Student: The binder covers a patch of strands and loops on a TonB-dependent receptor from an unclassified Bacteroides, where aromatic and aliphatic side chains lie beside acidic ones.

The target, possibly a single domain of the receptor, is: MAADDAKDKESATAKISISGTIIDETTGESLAGVSVSLEGTDRTVYTDFDGKFKFSGVAPGEYTIKTTFISYKAFSSKVNAEPNKKNALNVKLKSLAM

The starting minibinder, of 92 residues, is: QSKAEIEKKIDELIEELKQAYNESKDEDDASVVHMREMVKHQIILWDEYKKTGKLSVRKLRRFKNINELYVKKIYFLLRRARRRRRRRRRRQ

The two are predicted to dock like this:
């Protein structure tokens, strides 16, 4: 009963997630529709109406999160995705001066 | 403003975004492609927002202003990409 146990090559099936909330740094307002990319992968997600995003099925390791949103400065931050932890970020975006 | 007036403003914004998406769909310039994808996701976000029934005037105004900038930006990028191609064609 050991054939193809889940422990072999399990990084692709690991249930580690990276999540977070994105707000306007000045107003504290949640920012919906922010593009969030996981650098080095083709993964991109978008924040919901509460400014929340989530990457599911992430292998353990260090990643760089990058955000893009019109009228806001691009943001970049490293995150270390660990098993059995809530890998959550609180992102504050600076608006472009107007 | 009534909920019906708010929904009408959302529908008008969605149509502007769809028009900008459609007018840029044949452009392969990387900046236009990226902006077109962001516009597509704004359309999806608005459609989901309408379905919630939780239409906040404050959120509507922020989203409206943001989405108008997306429309202006995609048309700017589209015109820039077309100018660059015309300059390259004039060289043999």
């Amino acid at each position: 009963m050991a054939a193809d146990d889940a422990k072999d090559k399990e990084s692709a099936t690991a249930k580690i997630s990276i999540s977070g909330t994105i707000i306007d740094e000045t107003t504290g307002e949640s920012l919906a529709g922010v593009s969030v990319s996981l650098e080095g992968t083709d993964r991109t997600v978008y924040t919901d109406f509460d400014g929340k995003f989530k990457f599911s099925g992430v292998a353990p390791g260090e990643y760089t999160i990058k955000t893009t949103f019109i009228s806001y400065k691009a943001f970049s931050s490293k995150v270390n995705a660990e098993p059995n932890k809530k890998n959550a970020l609180n992102v504050k975006l600076k608006s472009l001066a107007m | 403003q009534s909920k019906a007036e708010i929904e009408k403003k959302i529908d008008e914004l969605i149509e502007e975004l769809k028009q900008a998406y459609n007018e840029s769909k044949d452009e392969d310039d990387a900046s236009v492609v990226h902006m077109r994808e962001m516009v597509k996701h704004q359309i999806i976000l608005w459609d989901e927002y309408k379905k919630t029934g939780k239409l906040s005037v404050r959120k509507l105004r922020r989203f409206k202003n943001i989405n108008e900038l997306y429309v202006k930006k995609i048309y700017f990028l589209l015109r820039r990409a077309r100018r660059r191609r015309r300059r390259r064609r004039r060289r043999q």

How do they meet?

Tutor: Binder helix 2 lies against the target's A32, Y46, F49 and T68, while helix 3 runs along the target loops bearing E29, F49, F69 and I70. All structures and binding effects here come from computation, not measurement. Each variant is compared with the reference, the best design so far, initially the starting one.

Student: What does H41S do in helix 2?

Tutor: Predicted binding is weaker. H41 rests against the target's Y46, and serine is probably too short to reach that ring. The variant has no reliable pose, so this is an inference.

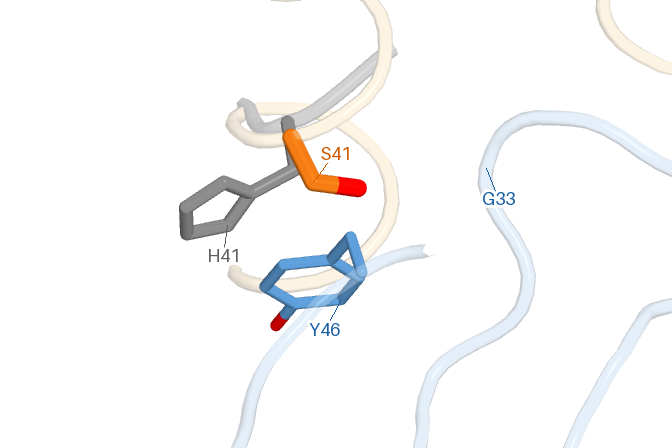
H41S near target G33 and Y46, with the old side chain gray, the new one orange and target residues blue. Throughout, dashed lines are the polar contacts of just the one model drawn; some don't hold up in repeat predictions, and the text doesn't count them.

Student: And L45Y+Y49W, further along that helix?

Tutor: This variant is predicted to bind far worse. In the reference, both binder residues touch the target's F49, and L45 also meets its A32. Larger rings may crowd this spot, though their placement is uncertain and the pair cannot separate their effects.

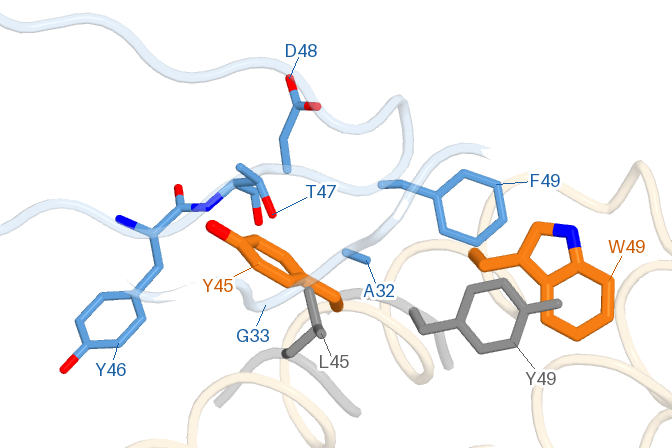
L45Y+Y49W beside target A32, Y46, D48 and F49.

Student: What about different rings, L45W+Y49F?

Tutor: Again, predicted binding is much weaker. Phenylalanine only removes a hydroxyl, whereas tryptophan adds considerable bulk by the target's A32 and F49. That makes L45W the likelier cause, without a dependable structure to confirm it.

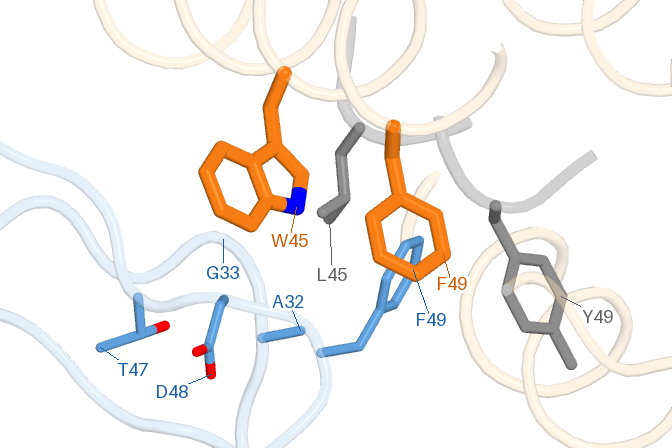
L45W+Y49F beside target A32, D48 and F49.

Student: What happens with L45Y alone?

Tutor: It too is predicted to bind far worse, so this substitution suffices for a large loss. Its own contacts are unresolved, but the space leucine fills against the target's A32 and F49 seems ill suited to a long, rigid ring.

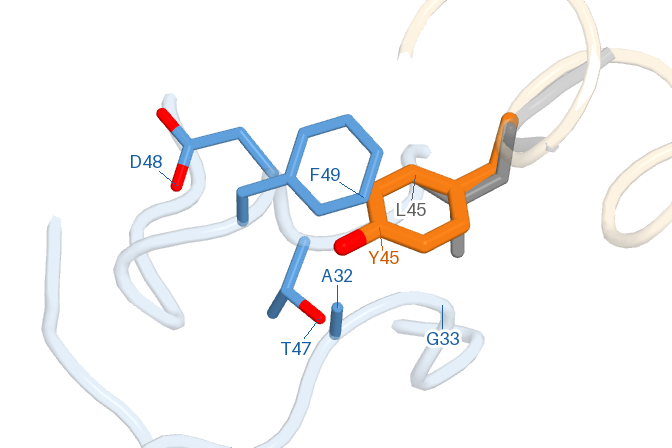
L45Y laid onto the earlier design's pose, near target A32, D48 and F49.

Student: And a flexible side chain, L45K?

Tutor: Predicted binding is much weaker. No clear pose emerges, but lysine would bring a charge onto the target's nonpolar A32 and F49, and stripping water from a charge is costly.

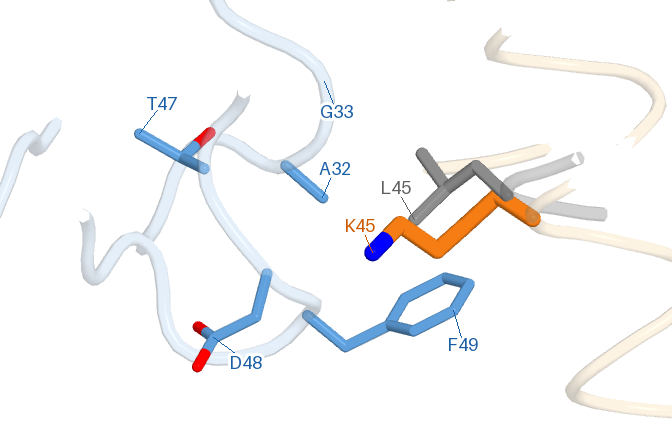
L45K with target A32, D48 and F49.

Student: How does the opposite charge, L45E, fare?

Tutor: It is predicted to bind worse, though the drop is smaller than with lysine. The complex is too uncertain to explain that difference. Taken together, these substitutions suggest that binder position 45 needs both moderate size and nonpolar character.

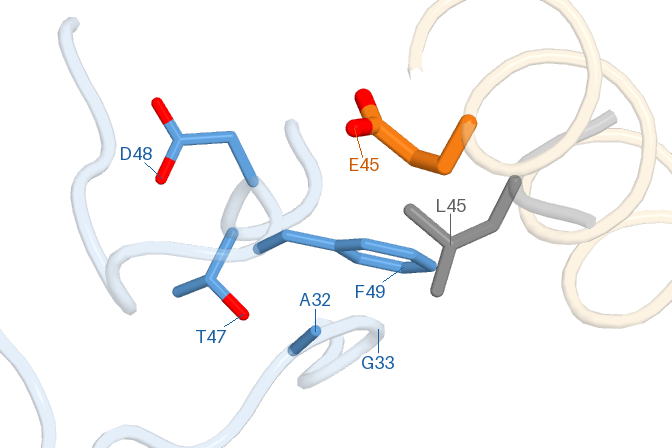
L45E with target A32, D48 and F49.

Student: What about L45E+I66T?

Tutor: Predicted binding is weaker, as with L45E alone. In helix 3, I66 touches the target's F69 and I70. With glutamate also present and no trustworthy pose, the threonine's contribution cannot be read.

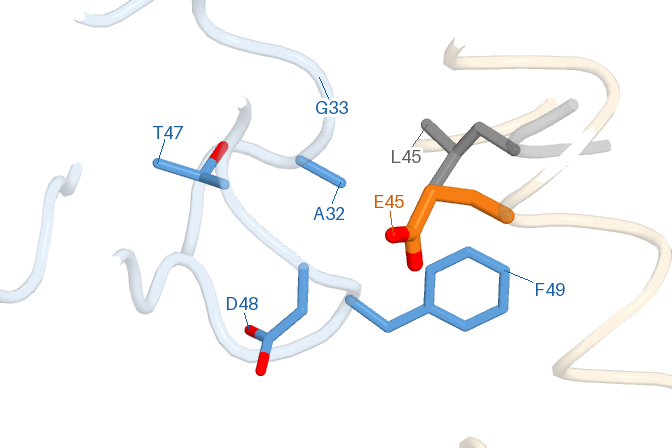
L45E, from L45E+I66T, near target A32 and F49.

Student: What does M38L+Y70K do?

Tutor: It makes predicted binding far weaker. The binder's M38 meets target T68, and its Y70 lies on target I70. Branching at the first site or charge at the second could disturb that packing, but the new contacts are unknown.

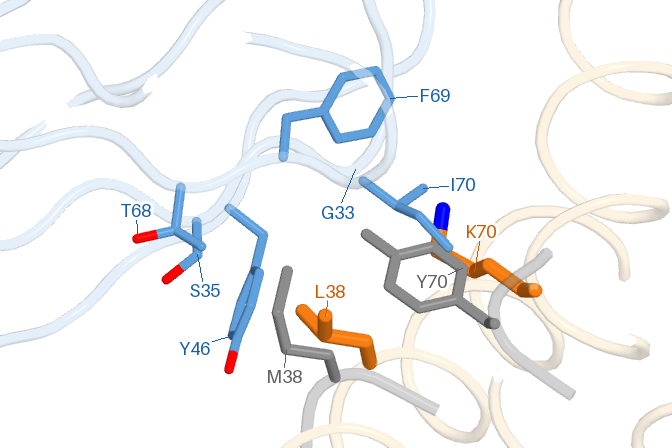
M38L+Y70K near target S35, T68, F69 and I70.

Student: And R62T, in helix 3?

Tutor: The variant is predicted to bind worse. R62 lies against the target's E29 and L31, forming a salt bridge with E29 and a hydrogen bond to target Y72. Short, neutral threonine presumably gives these up, although it cannot be placed with confidence.

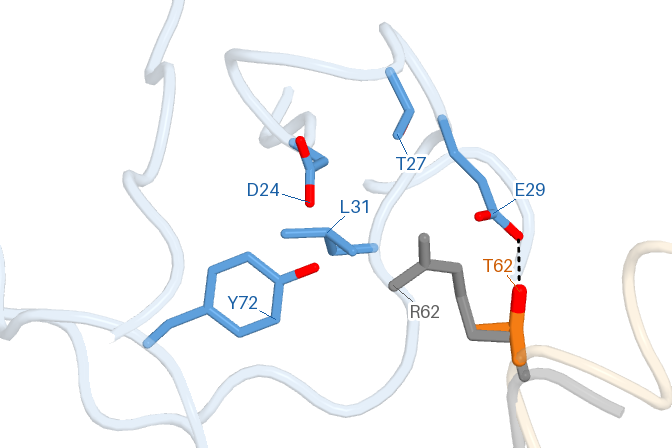
R62T among target E29, L31 and Y72.

Student: How about Y49I on the binder?

Tutor: Weaker binding is predicted. The tyrosine lies against the target's F49, and isoleucine, though nonpolar, lacks a broad aromatic face. It may cover that ring less well, but the pose is unsettled.

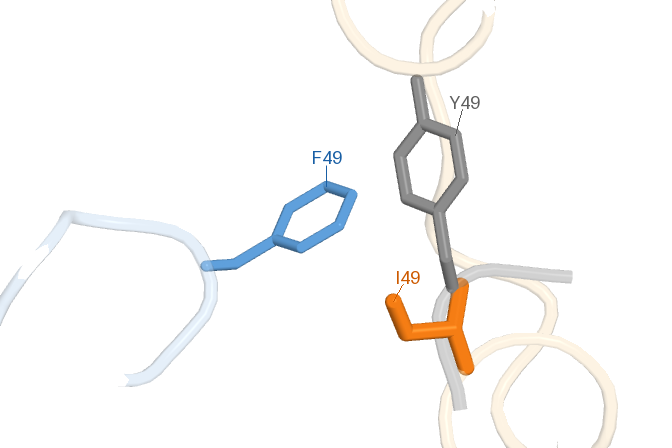
Binder Y49I beside target F49.

Student: What happens with F63S?

Tutor: Predicted binding is stronger, and this variant becomes the reference. F63 touches the target's A32 and F49, whereas serine makes no lasting contact. The gains appear elsewhere: binder M38 reaches target F69, binder L55 meets target F49, and binder K59 forms a salt bridge with target D50. Removing bulk may let the helices settle differently.

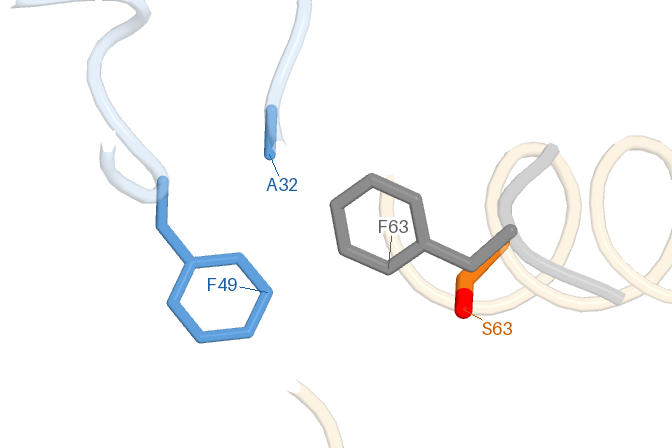
F63S near target A32 and F49.

Student: With S63 carried forward, what does M35W do?

Tutor: It is predicted to bind far worse. M35, in helix 2, has no persistent contact with the target, and the variant has no reliable pose, so contacts don't explain this. Tryptophan might disturb the binder's own packing.

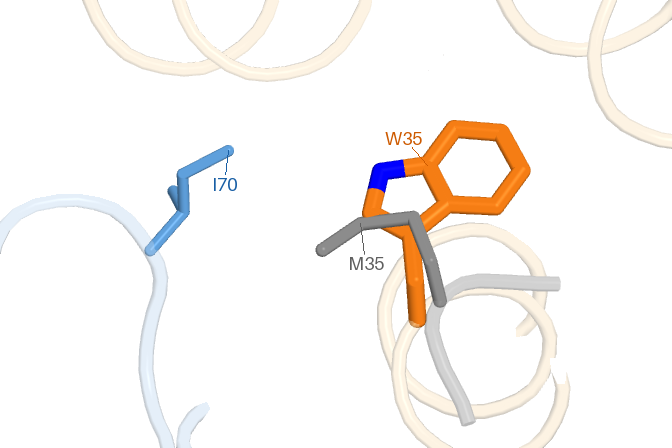
M35W laid onto the earlier design's pose, with target I70.

Student: And M38S+L69V?

Tutor: Predicted binding is weaker. In this reference, M38 lies against the target's S35, T68 and F69, while serine only grazes its Y46. The salt bridge from binder K59 to target D50 also disappears. Valine keeps leucine's contact with target I70, which points toward M38S without isolating it.

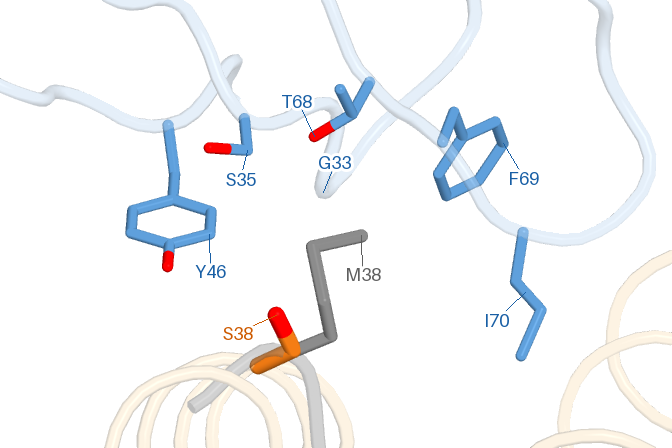
M38S near target S35, Y46, T68 and F69.

Student: What about R58M+Y70N, both in helix 3?

Tutor: This pair is predicted to bind worse. Methionine loses R58's salt bridge with target E29 and hardly reaches that residue. Asparagine still touches target I70, but lacks the tyrosine's contact with target F69. Either loss could matter.

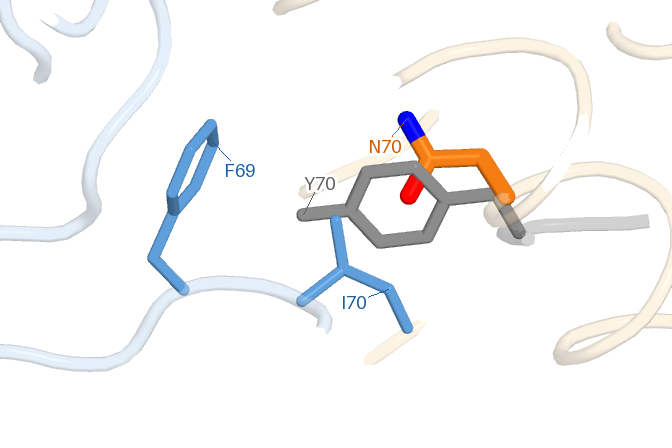
Binder Y70N beside target F69 and I70.

Student: How does I66T fare without L45E?

Tutor: It is predicted to bind better, so T66 joins S63 in the reference. Isoleucine touches the target's F69 and I70, while threonine keeps only F69. The contacts don't account for the gain, though a smaller, more polar side chain may sit more easily beside this loop.

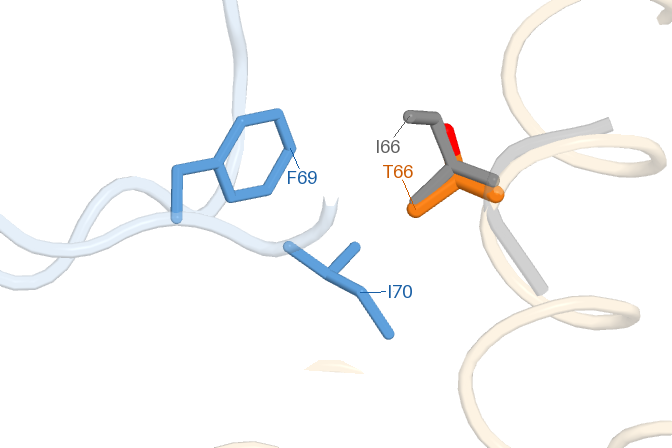
I66T beside target F69 and I70.

Student: What does E37M+L69Q do?

Tutor: Predicted binding is weaker. Binder position 37 only brushes target Y46 with either side chain. Glutamine retains leucine's contact with target I70 and adds a hydrogen bond to target S71. Such a bond may not repay the cost of taking an amide out of water, but E37M could also be responsible.

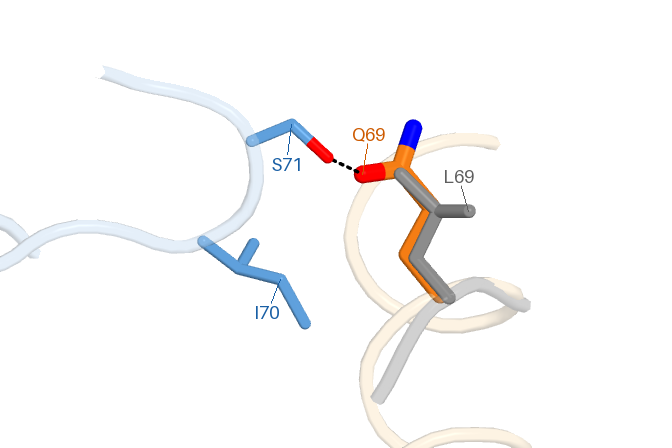
L69Q with target I70 and S71.

Student: And M38L+T66V?

Tutor: Much weaker binding is predicted. In the reference, both binder residues touch target F69, and M38 also meets target S35. The variant cannot be placed reliably. M38L is shared with another large loss, which suggests that methionine's flexible reach matters, but neither pair isolates it.

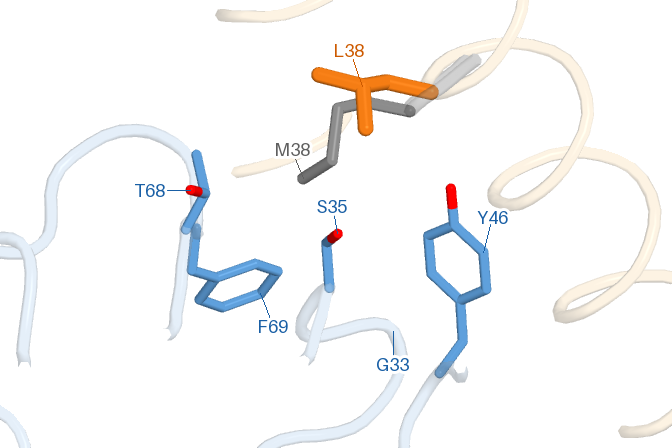
M38L near target S35, T68 and F69.

Student: What about S63F+Y70F?

Tutor: This variant is predicted to bind better and becomes the reference. The restored F63 meets target F49, where serine has no steady contact. Binder F70 touches both target F69 and I70, whereas the tyrosine in the preceding reference reaches only I70. Added nonpolar packing may explain the gain, but neither substitution can be credited alone. Since removing F63 is favored earlier, its value may depend on its neighbors, or Y70F may outweigh a cost.

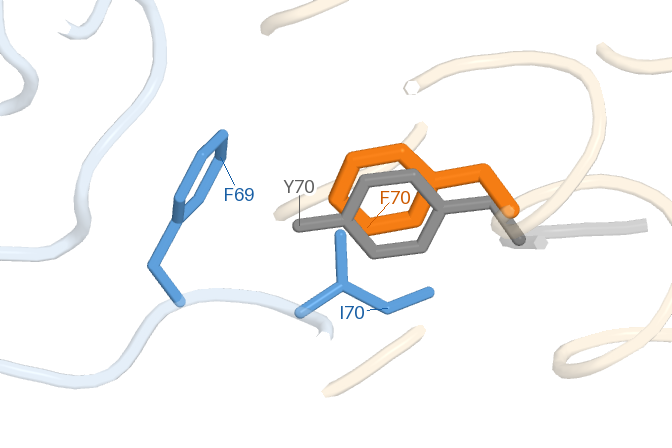
Binder Y70F beside target F69 and I70.

Student: Which design is best overall?

Tutor: That one, which amounts to I66T+Y70F on the starting sequence. It is predicted to bind far better than the start, with a confidently modelled interface.

Its sequence is: QSKAEIEKKIDELIEELKQAYNESKDEDDASVVHMREMVKHQIILWDEYKKTGKLSVRKLRRFKNTNELFVKKIYFLLRRARRRRRRRRRRQ

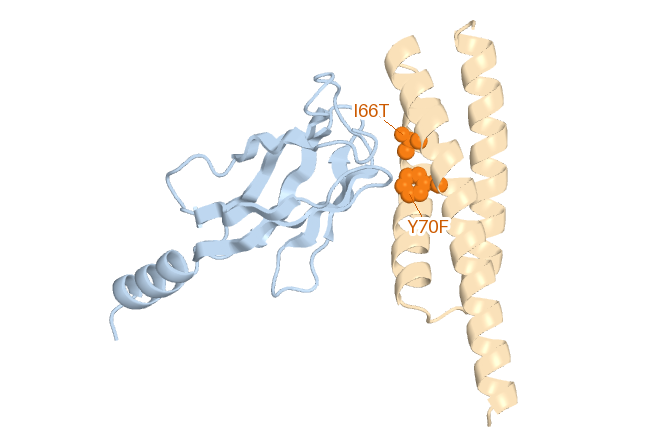
The final complex, target pale blue and binder pale orange, with side chains that differ from the start as orange spheres.

Student: So what does this target want from a binder?

Tutor: The predictions favor nonpolar cover over two patches. Target F49 is surrounded by the binder's L45, Y49, L55 and F63, with leucine preferred at 45 and tyrosine over isoleucine at 49, while 63 can also be serine. The target's F69 and I70 are covered by the binder's flexible M38, small T66, aliphatic L69, aromatic F70 and long K73.

Around these patches, the favored design keeps binder H41 against target Y46 and a hydrogen bond from binder H34 to target T68. Long, positive side chains meet the target's acids: R58 and R62 pair with E29, and K59 with D50.

On the binder, the predictions argue against large rings or charges at 45, tryptophan at 35, and shortening H41 or R62. Less certainly, because the evidence comes from paired substitutions, they discourage replacing M38, R58 or L69, or putting lysine or asparagine at 70.